Client: The target is a transcriptional regulator from Corynebacterium matruchotii: MSTREWFTNLPGSPSIKWAAETSGVDRDTISRQLKHDQLSAEIVIKLCQALGKSPVDGLVKTGHIVPEDFNGAGIIGALQRATNQQIITEAGRRMENGKTI

The starting minibinder is: MSKEEEERQYEKDEAAALMIVALKLIDRGIKKGDLGDPEAAKSLKGLLKIAVSSASKYMSLDEAKEFYAKSGLKGETAREIFKAFLKEFEKLS

The two are predicted to dock like this:
Amino acid sequence: MSTREWFTNLPGSPSIKWAAETSGVDRDTISRQLKHDQLSAEIVIKLCQALGKSPVDGLVKTGHIVPEDFNGAGIIGALQRATNQQIITEAGRRMENGKTI
Amino acid sequence: MSKEEEERQYEKDEAAALMIVALKLIDRGIKKGDLGDPEAAKSLKGLLKIAVSSASKYMSLDEAKEFYAKSGLKGETAREIFKAFLKEFEKLS
């Protein structure tokens, strides 16, 4: 998933203006980052927190972190829970698509 | 364990994950030269505040130290980042 796709798919399709107000980062900076298919980790985290979404999931989907970044016991547990959630969600999505075919 | 205890443990685990990820992203940013770019440097300071805020809401200083020790972060840069983290954490405690 591209960073621009991730941003446009956020609940309520929020504006760049809202993202700037929420993150405390000026609008021109956010607009320029999105033009280059980027969004800083600070911005990703703050937008997720404001929307009640998992910041760790947001960081994975925007390419800031990978599984190798999780090697503490508590962090490994959180990764396993997020991975299991992603597998369950993907399996449910595929089952719905398969039924319509 | 009660439902409330499970929810609080879940929140603490999520807070620890966010704390450690933020510290790792700061370490990575410093190593790629982000302190030389004012916009990137400001973002690293924002990540430090996020790490401190996440940890201070859900864990003690001793618990944060334990998560850091188990995180795999190491080296002089990581030690300086965590020193800055501890300084900020104590302000909120």

Consultant: The complexes are computer models, so every structure and binding outcome here is predicted rather than measured.

Client: Tell me whether D13S+K24Q+E39G+I50L leaves predicted binding better or worse. On the target, D13 grazes R81, K24 hydrogen-bonds to the D69 backbone, E39 bonds with T29 and R32, and I50 rests against E42, I45 and K46.

Consultant: Far worse. L50 keeps its neighbours, but G39 loses its partners, Q24 loses the hydrogen bond, and the binder shifts. Losing those polar anchors may be the cost.

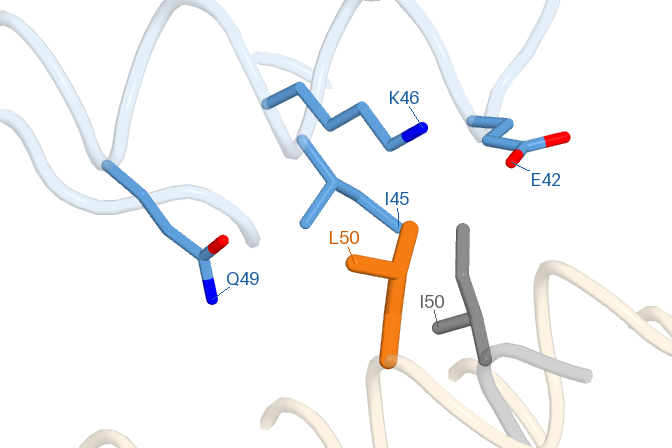
I50L beside target E42, I45 and K46, with the old side chain gray, the new one orange and target residues blue. Dashes in these pictures mark polar contacts in a single prediction; only those that persist from model to model count as bonds in the text.

Client: Say we engineer D13Q+A17L+S71A into the starting design. Gain, loss or no real change? A17 only brushes target V56, I75 and A78, while D13 and S71 scarcely reach the target.

Consultant: A predicted gain, making this the current lead. The binder repositions, and L17 nestles against target V56 and L79. Q13 and A71 make little contact, so leucine covering a hydrophobic patch is the likeliest explanation.

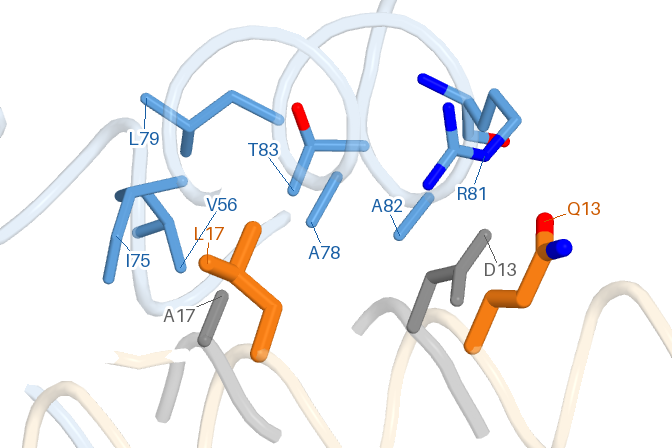
A17L and D13Q near target V56, I75 and L79.

Client: What does E39R+S43A+K70L do to predicted affinity? E39 holds target T29 and R32, S43 skims target S40 and E42, and binder K70 has no stable partner.

Consultant: It reduces it sharply. L70 finds target A78 and L79, but R39 loses its partners and the binder moves. Swapping a salt bridge for a positive charge near target R32 is probably unfavorable.

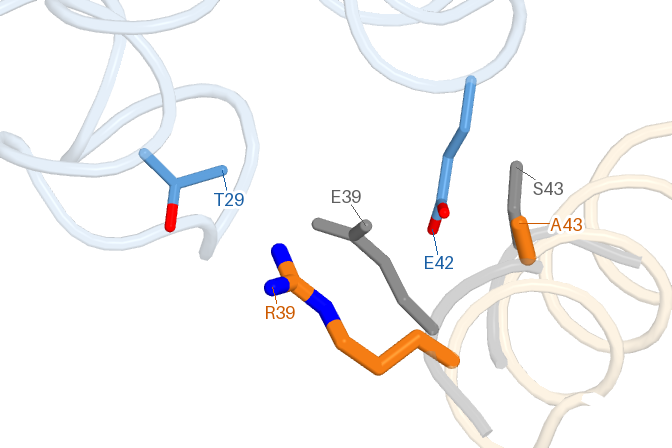
E39R and S43A with target T29 and E42, the old binder superimposed on the new pose.

Client: Is V21A+L25I+D34E+L47V predicted to bind better or worse? On the target, V21 contacts I65, L25 contacts L59, H64 and I65, and L47 contacts A41 and E42. D34 is free.

Consultant: Better, and it becomes the current lead. A21 adds target F70, I25 adds A41, and V47 adds I45. In the shifted pose, binder E14 hydrogen-bonds to target S54, while E39 loosens. Compact side chains may let the helices seat better, though no edit is isolated.

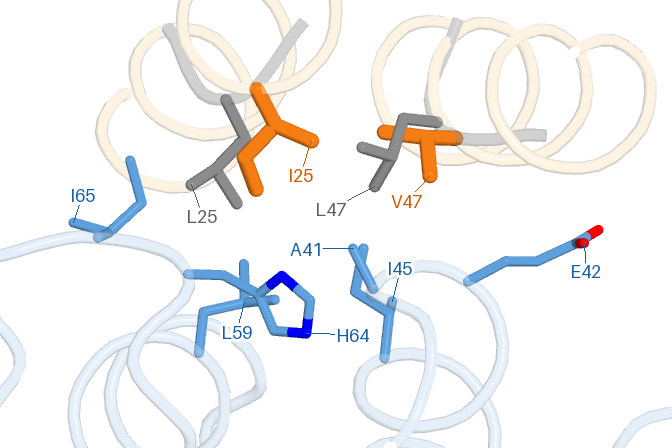
L25I and L47V among target A41, I45, L59 and I65.

Client: Suppose we add Q13R+E14M+E39R+S43L. Gain or loss? Q13 lies against target L79, E14 bonds to target S54, and E39 and S43 touch the target only lightly.

Consultant: A large predicted loss. R13 gains a hydrogen bond to target Q86 and L43 meets target E42, but M14 gives up the S54 bond. That, or arginine again at 39, could be responsible.

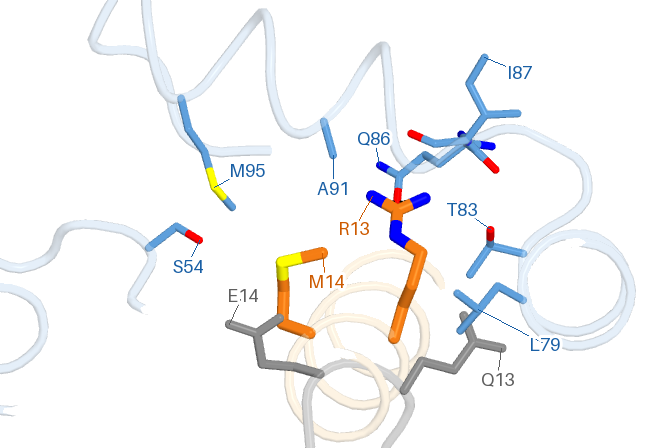
Q13R and E14M near target S54, L79 and Q86.

Client: How does predicted affinity respond to E14R+I50K+F67Y? E14 bonds to target S54, I50 sits on target I45 and K46, and F67 on target I75.

Consultant: It falls steeply. R14 bonds to the target's K53 backbone instead, K50 bonds to target Q49, and Y67 moves to target L79. Placing positive charges beside the target's K53 and K46 plausibly outweighs the new bonds.

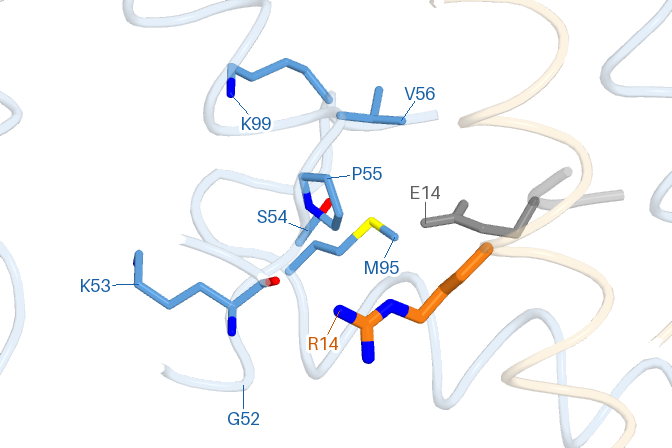
E14R beside target K53, S54 and V56.

Client: Tell me how E6D+E14Q+A16L compares with the current lead. E6 grazes target Q86, E14 has its S54 bond, and A16 has no steady contact.

Consultant: It is predicted to bind worse. Q14 keeps the bond and L16 reaches target L79, but the binder shifts, with Q13 leaving target L79 and L17 leaving V56. Either that displacement or the missing charge at 14 may matter.

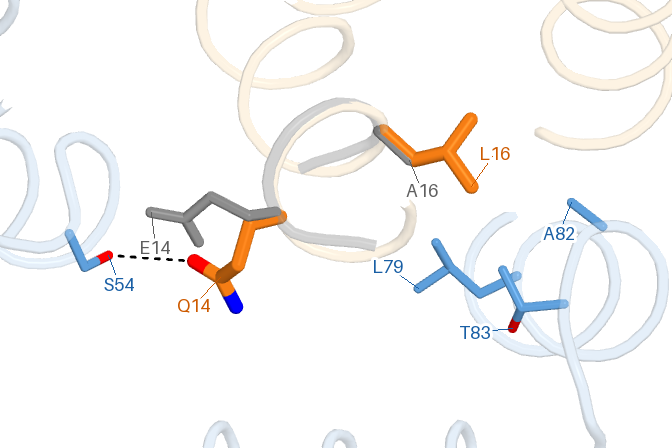
E14Q and A16L near target S54 and L79, the old binder overlaid on the new pose.

Client: Say we introduce Q9M+A21K+K24R+I50W. Gain or loss? On the target, Q9 brushes A82, A21 faces I65 and F70, K24 bonds to D69, and I50 meets I45 and K46.

Consultant: A large predicted loss, with no reliable placement of the binder, so its contacts are unknown. Lysine in a snug hydrophobic site and bulky tryptophan at 50 are both suspects.

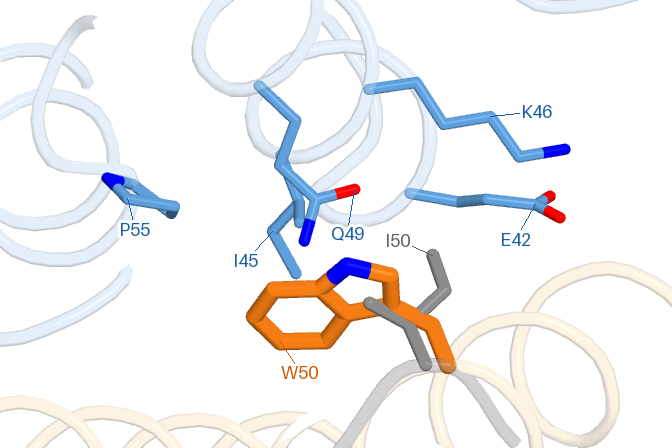
I50W near target I45, K46 and Q49, the variant superimposed on the earlier design's pose.

Client: What does L17R+I20V+F67Y do to predicted affinity? L17 touches target V56, F70 and L79, I20 touches target F70, and F67 touches target I75.

Consultant: It leaves it about the same, so the current lead stays. R17 retains only target V56, V20 keeps F70, and Y67 loses contact. Arginine's long hydrocarbon stem may partly stand in for leucine.

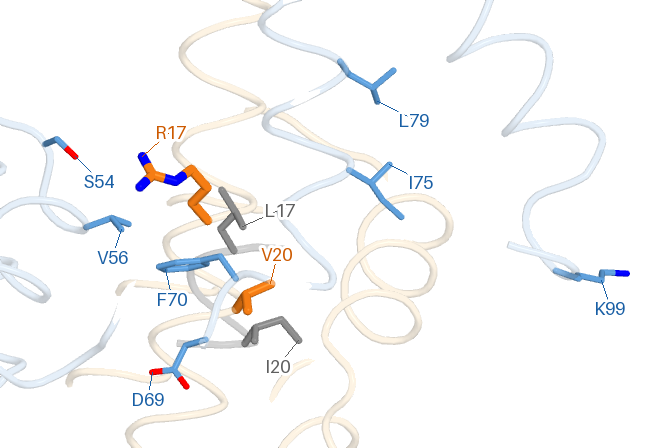
L17R and I20V near target V56, F70 and L79.

Client: Is Y10E+I30L+K42Q+S93Q better or worse? Y10 leans on target R94, binder K42 skims target E42, and I30 and S93 have no lasting contacts.

Consultant: Neither; predicted binding looks about equal, and the current lead stands. E10 lets go of target R94, while binder S43 gains a hydrogen bond to target S40. The tyrosine contact appears dispensable.

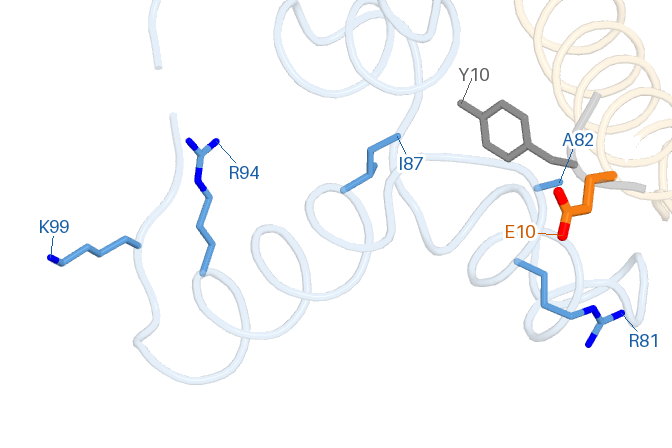
Y10E near target I87 and R94.

Client: Suppose we make Y10E+Q13Y+A21L+F67Y. Gain or loss? On the target, Y10 contacts R94, Q13 contacts L79, A21 contacts I65 and F70, and F67 contacts I75.

Consultant: A predicted loss. Y13 moves to target A82 and L21 adds V56, but the binder shifts, and E14, L18 and I20 lose their holds on target S54, I45 and F70. Y10E and F67Y both appear in neutral variants, which points toward extra bulk at 13 or 21.

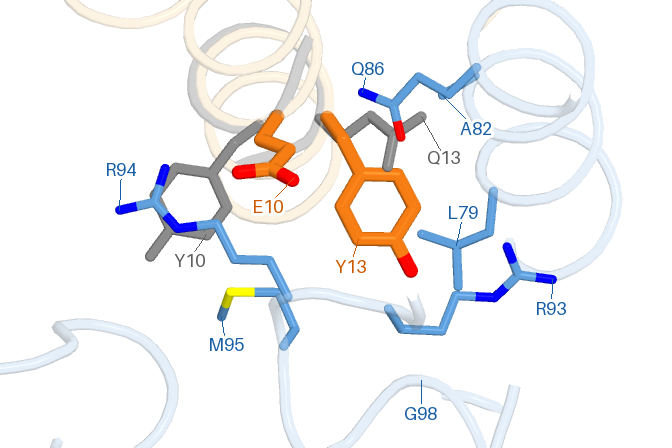
Q13Y and Y10E near target L79, A82 and R94, the old binder overlaid on the new pose.

Client: Where does E6W+E14L+E39Q+I50A take predicted affinity? E6 and E39 are in faint contact, E14 bonds to target S54, and I50 covers target I45 and K46.

Consultant: Down. W6 spreads over target Q86, I87 and E90, but L14 cannot make the side-chain hydrogen bond and A50 hardly reaches target I45. New contact at the edge apparently cannot repay those losses.

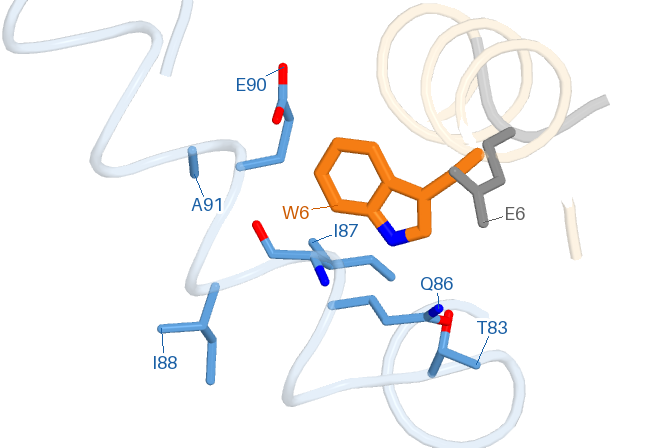
E6W beside target Q86, I87 and E90.

Client: Tell me whether M1H+L17A+K24L+I25R binds better or worse. M1 is free. On the target, L17 meets V56, F70 and L79, K24 bonds to D69, and I25 meets A41, L59, H64 and I65.

Consultant: Worse, in the prediction. A17 makes only glancing contact, L24 loses the hydrogen bond, and R25 bonds to target H64 but abandons L59 and I65. The binder shifts, and thinner hydrophobic packing is a likely contributor.

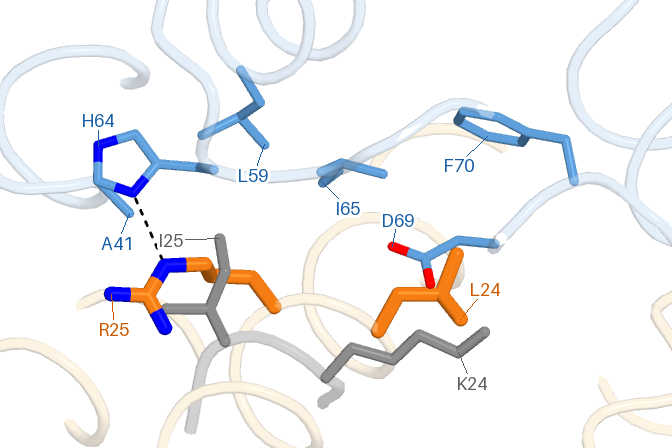
I25R and K24L near target H64, I65, D69 and F70.

Client: Say we build in E6Q+I25E+R28Q+V47Y. Gain or loss? E6 grazes target Q86, I25 fills the site by target L59 and I65, R28 forms a salt bridge with target D69, and V47 meets target A41, E42 and I45.

Consultant: A large predicted loss, and the model gives no dependable arrangement. Burying a charge at 25, crowding 47 and removing the salt bridge could each contribute.

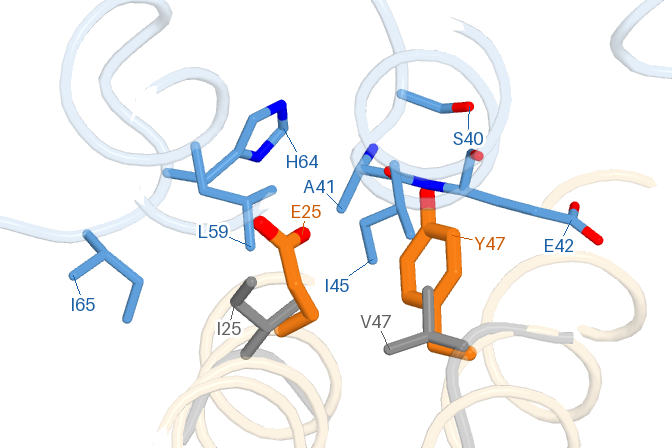
V47Y and I25E near target A41, I45 and L59, the variant overlaid on the earlier design's pose.

Client: What does E6F+E39D+S43T do to predicted affinity? On the target, E6 brushes Q86, E39 brushes T29 and R32, and S43 brushes S40 and E42.

Consultant: It reduces it. F6 and D39 find no stable partners, T43 changes little, and binder V47 slips off target I45. These small changes do not clearly explain the drop.

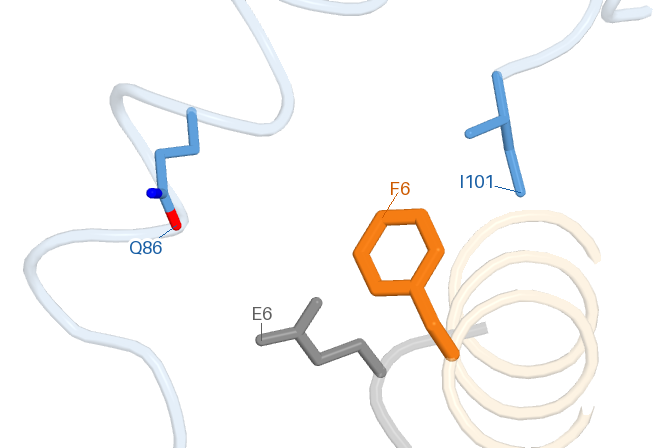
E6F with target Q86 and I101.

Client: Is E6L+Q13A+I50F better or worse than the current lead? E6 skims target Q86, Q13 rests on target L79, and I50 on target I45 and K46.

Consultant: It is predicted to be worse. L6 reaches target I87 and F50 adds Q49, but A13 makes only slight contact, and binder L18 loses target I45 as the pose changes. The larger ring may disturb the fit around I45.

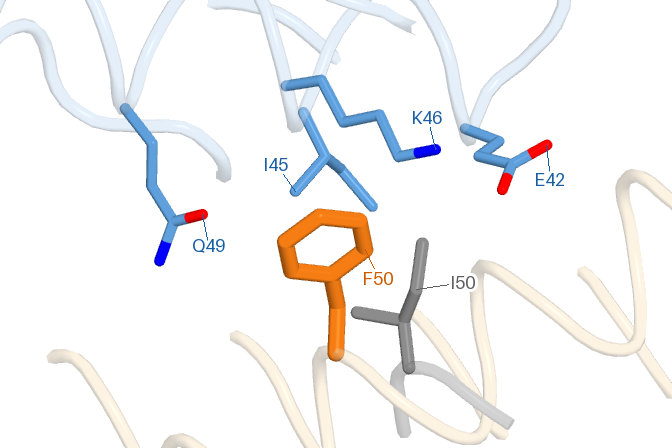
I50F against target I45, K46 and Q49.

Client: Which design comes out best overall?

Consultant: The one carrying D13Q+A17L+S71A and V21A+L25I+D34E+L47V, with a confidently modelled interface and better predicted binding than the start: MSKEEEERQYEKQEAALLMIAALKIIDRGIKKGELGDPEAAKSLKGVLKIAVSSASKYMSLDEAKEFYAKAGLKGETAREIFKAFLKEFEKLS

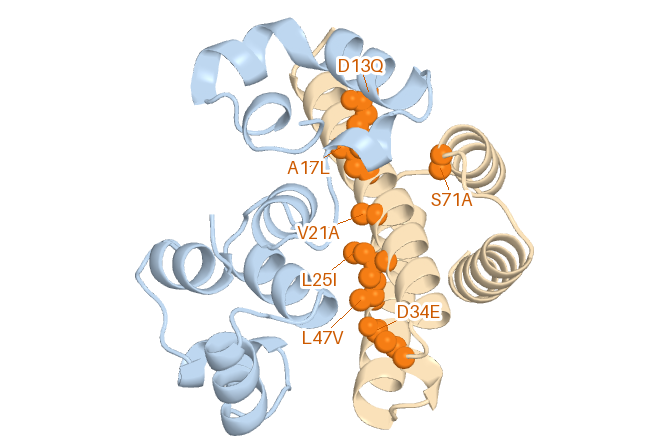
The final complex, with the target pale blue, the binder pale orange and side chains changed from the start as orange spheres.

Client: What does this target want from a binder?

Consultant: The predictions favor closely fitted hydrophobic side chains on the binder's first two helices. That means leucine at 17 over target V56, F70 and L79, although arginine is tolerated in one variant, and a small residue at 21 against target I65 and F70. Isoleucine suits 25, by target L59 and I65, while L18, V47 and I50 surround target I45.

Around that core, they favor E14 bonding to target S54, and K24 and R28 engaging target D69. E39 is worth keeping despite its faint final contacts, since every variant replacing it fares worse. Binder Y10 and F67 seem more negotiable.

The predictions disfavor charges at 21, 25 or 50, arginine at 14 or 39, and extra bulk at 21, 47 or 50. Because the edits come in groups, each of these preferences is an inference, but added contacts at the edge repeatedly fail to make up for a disturbed core.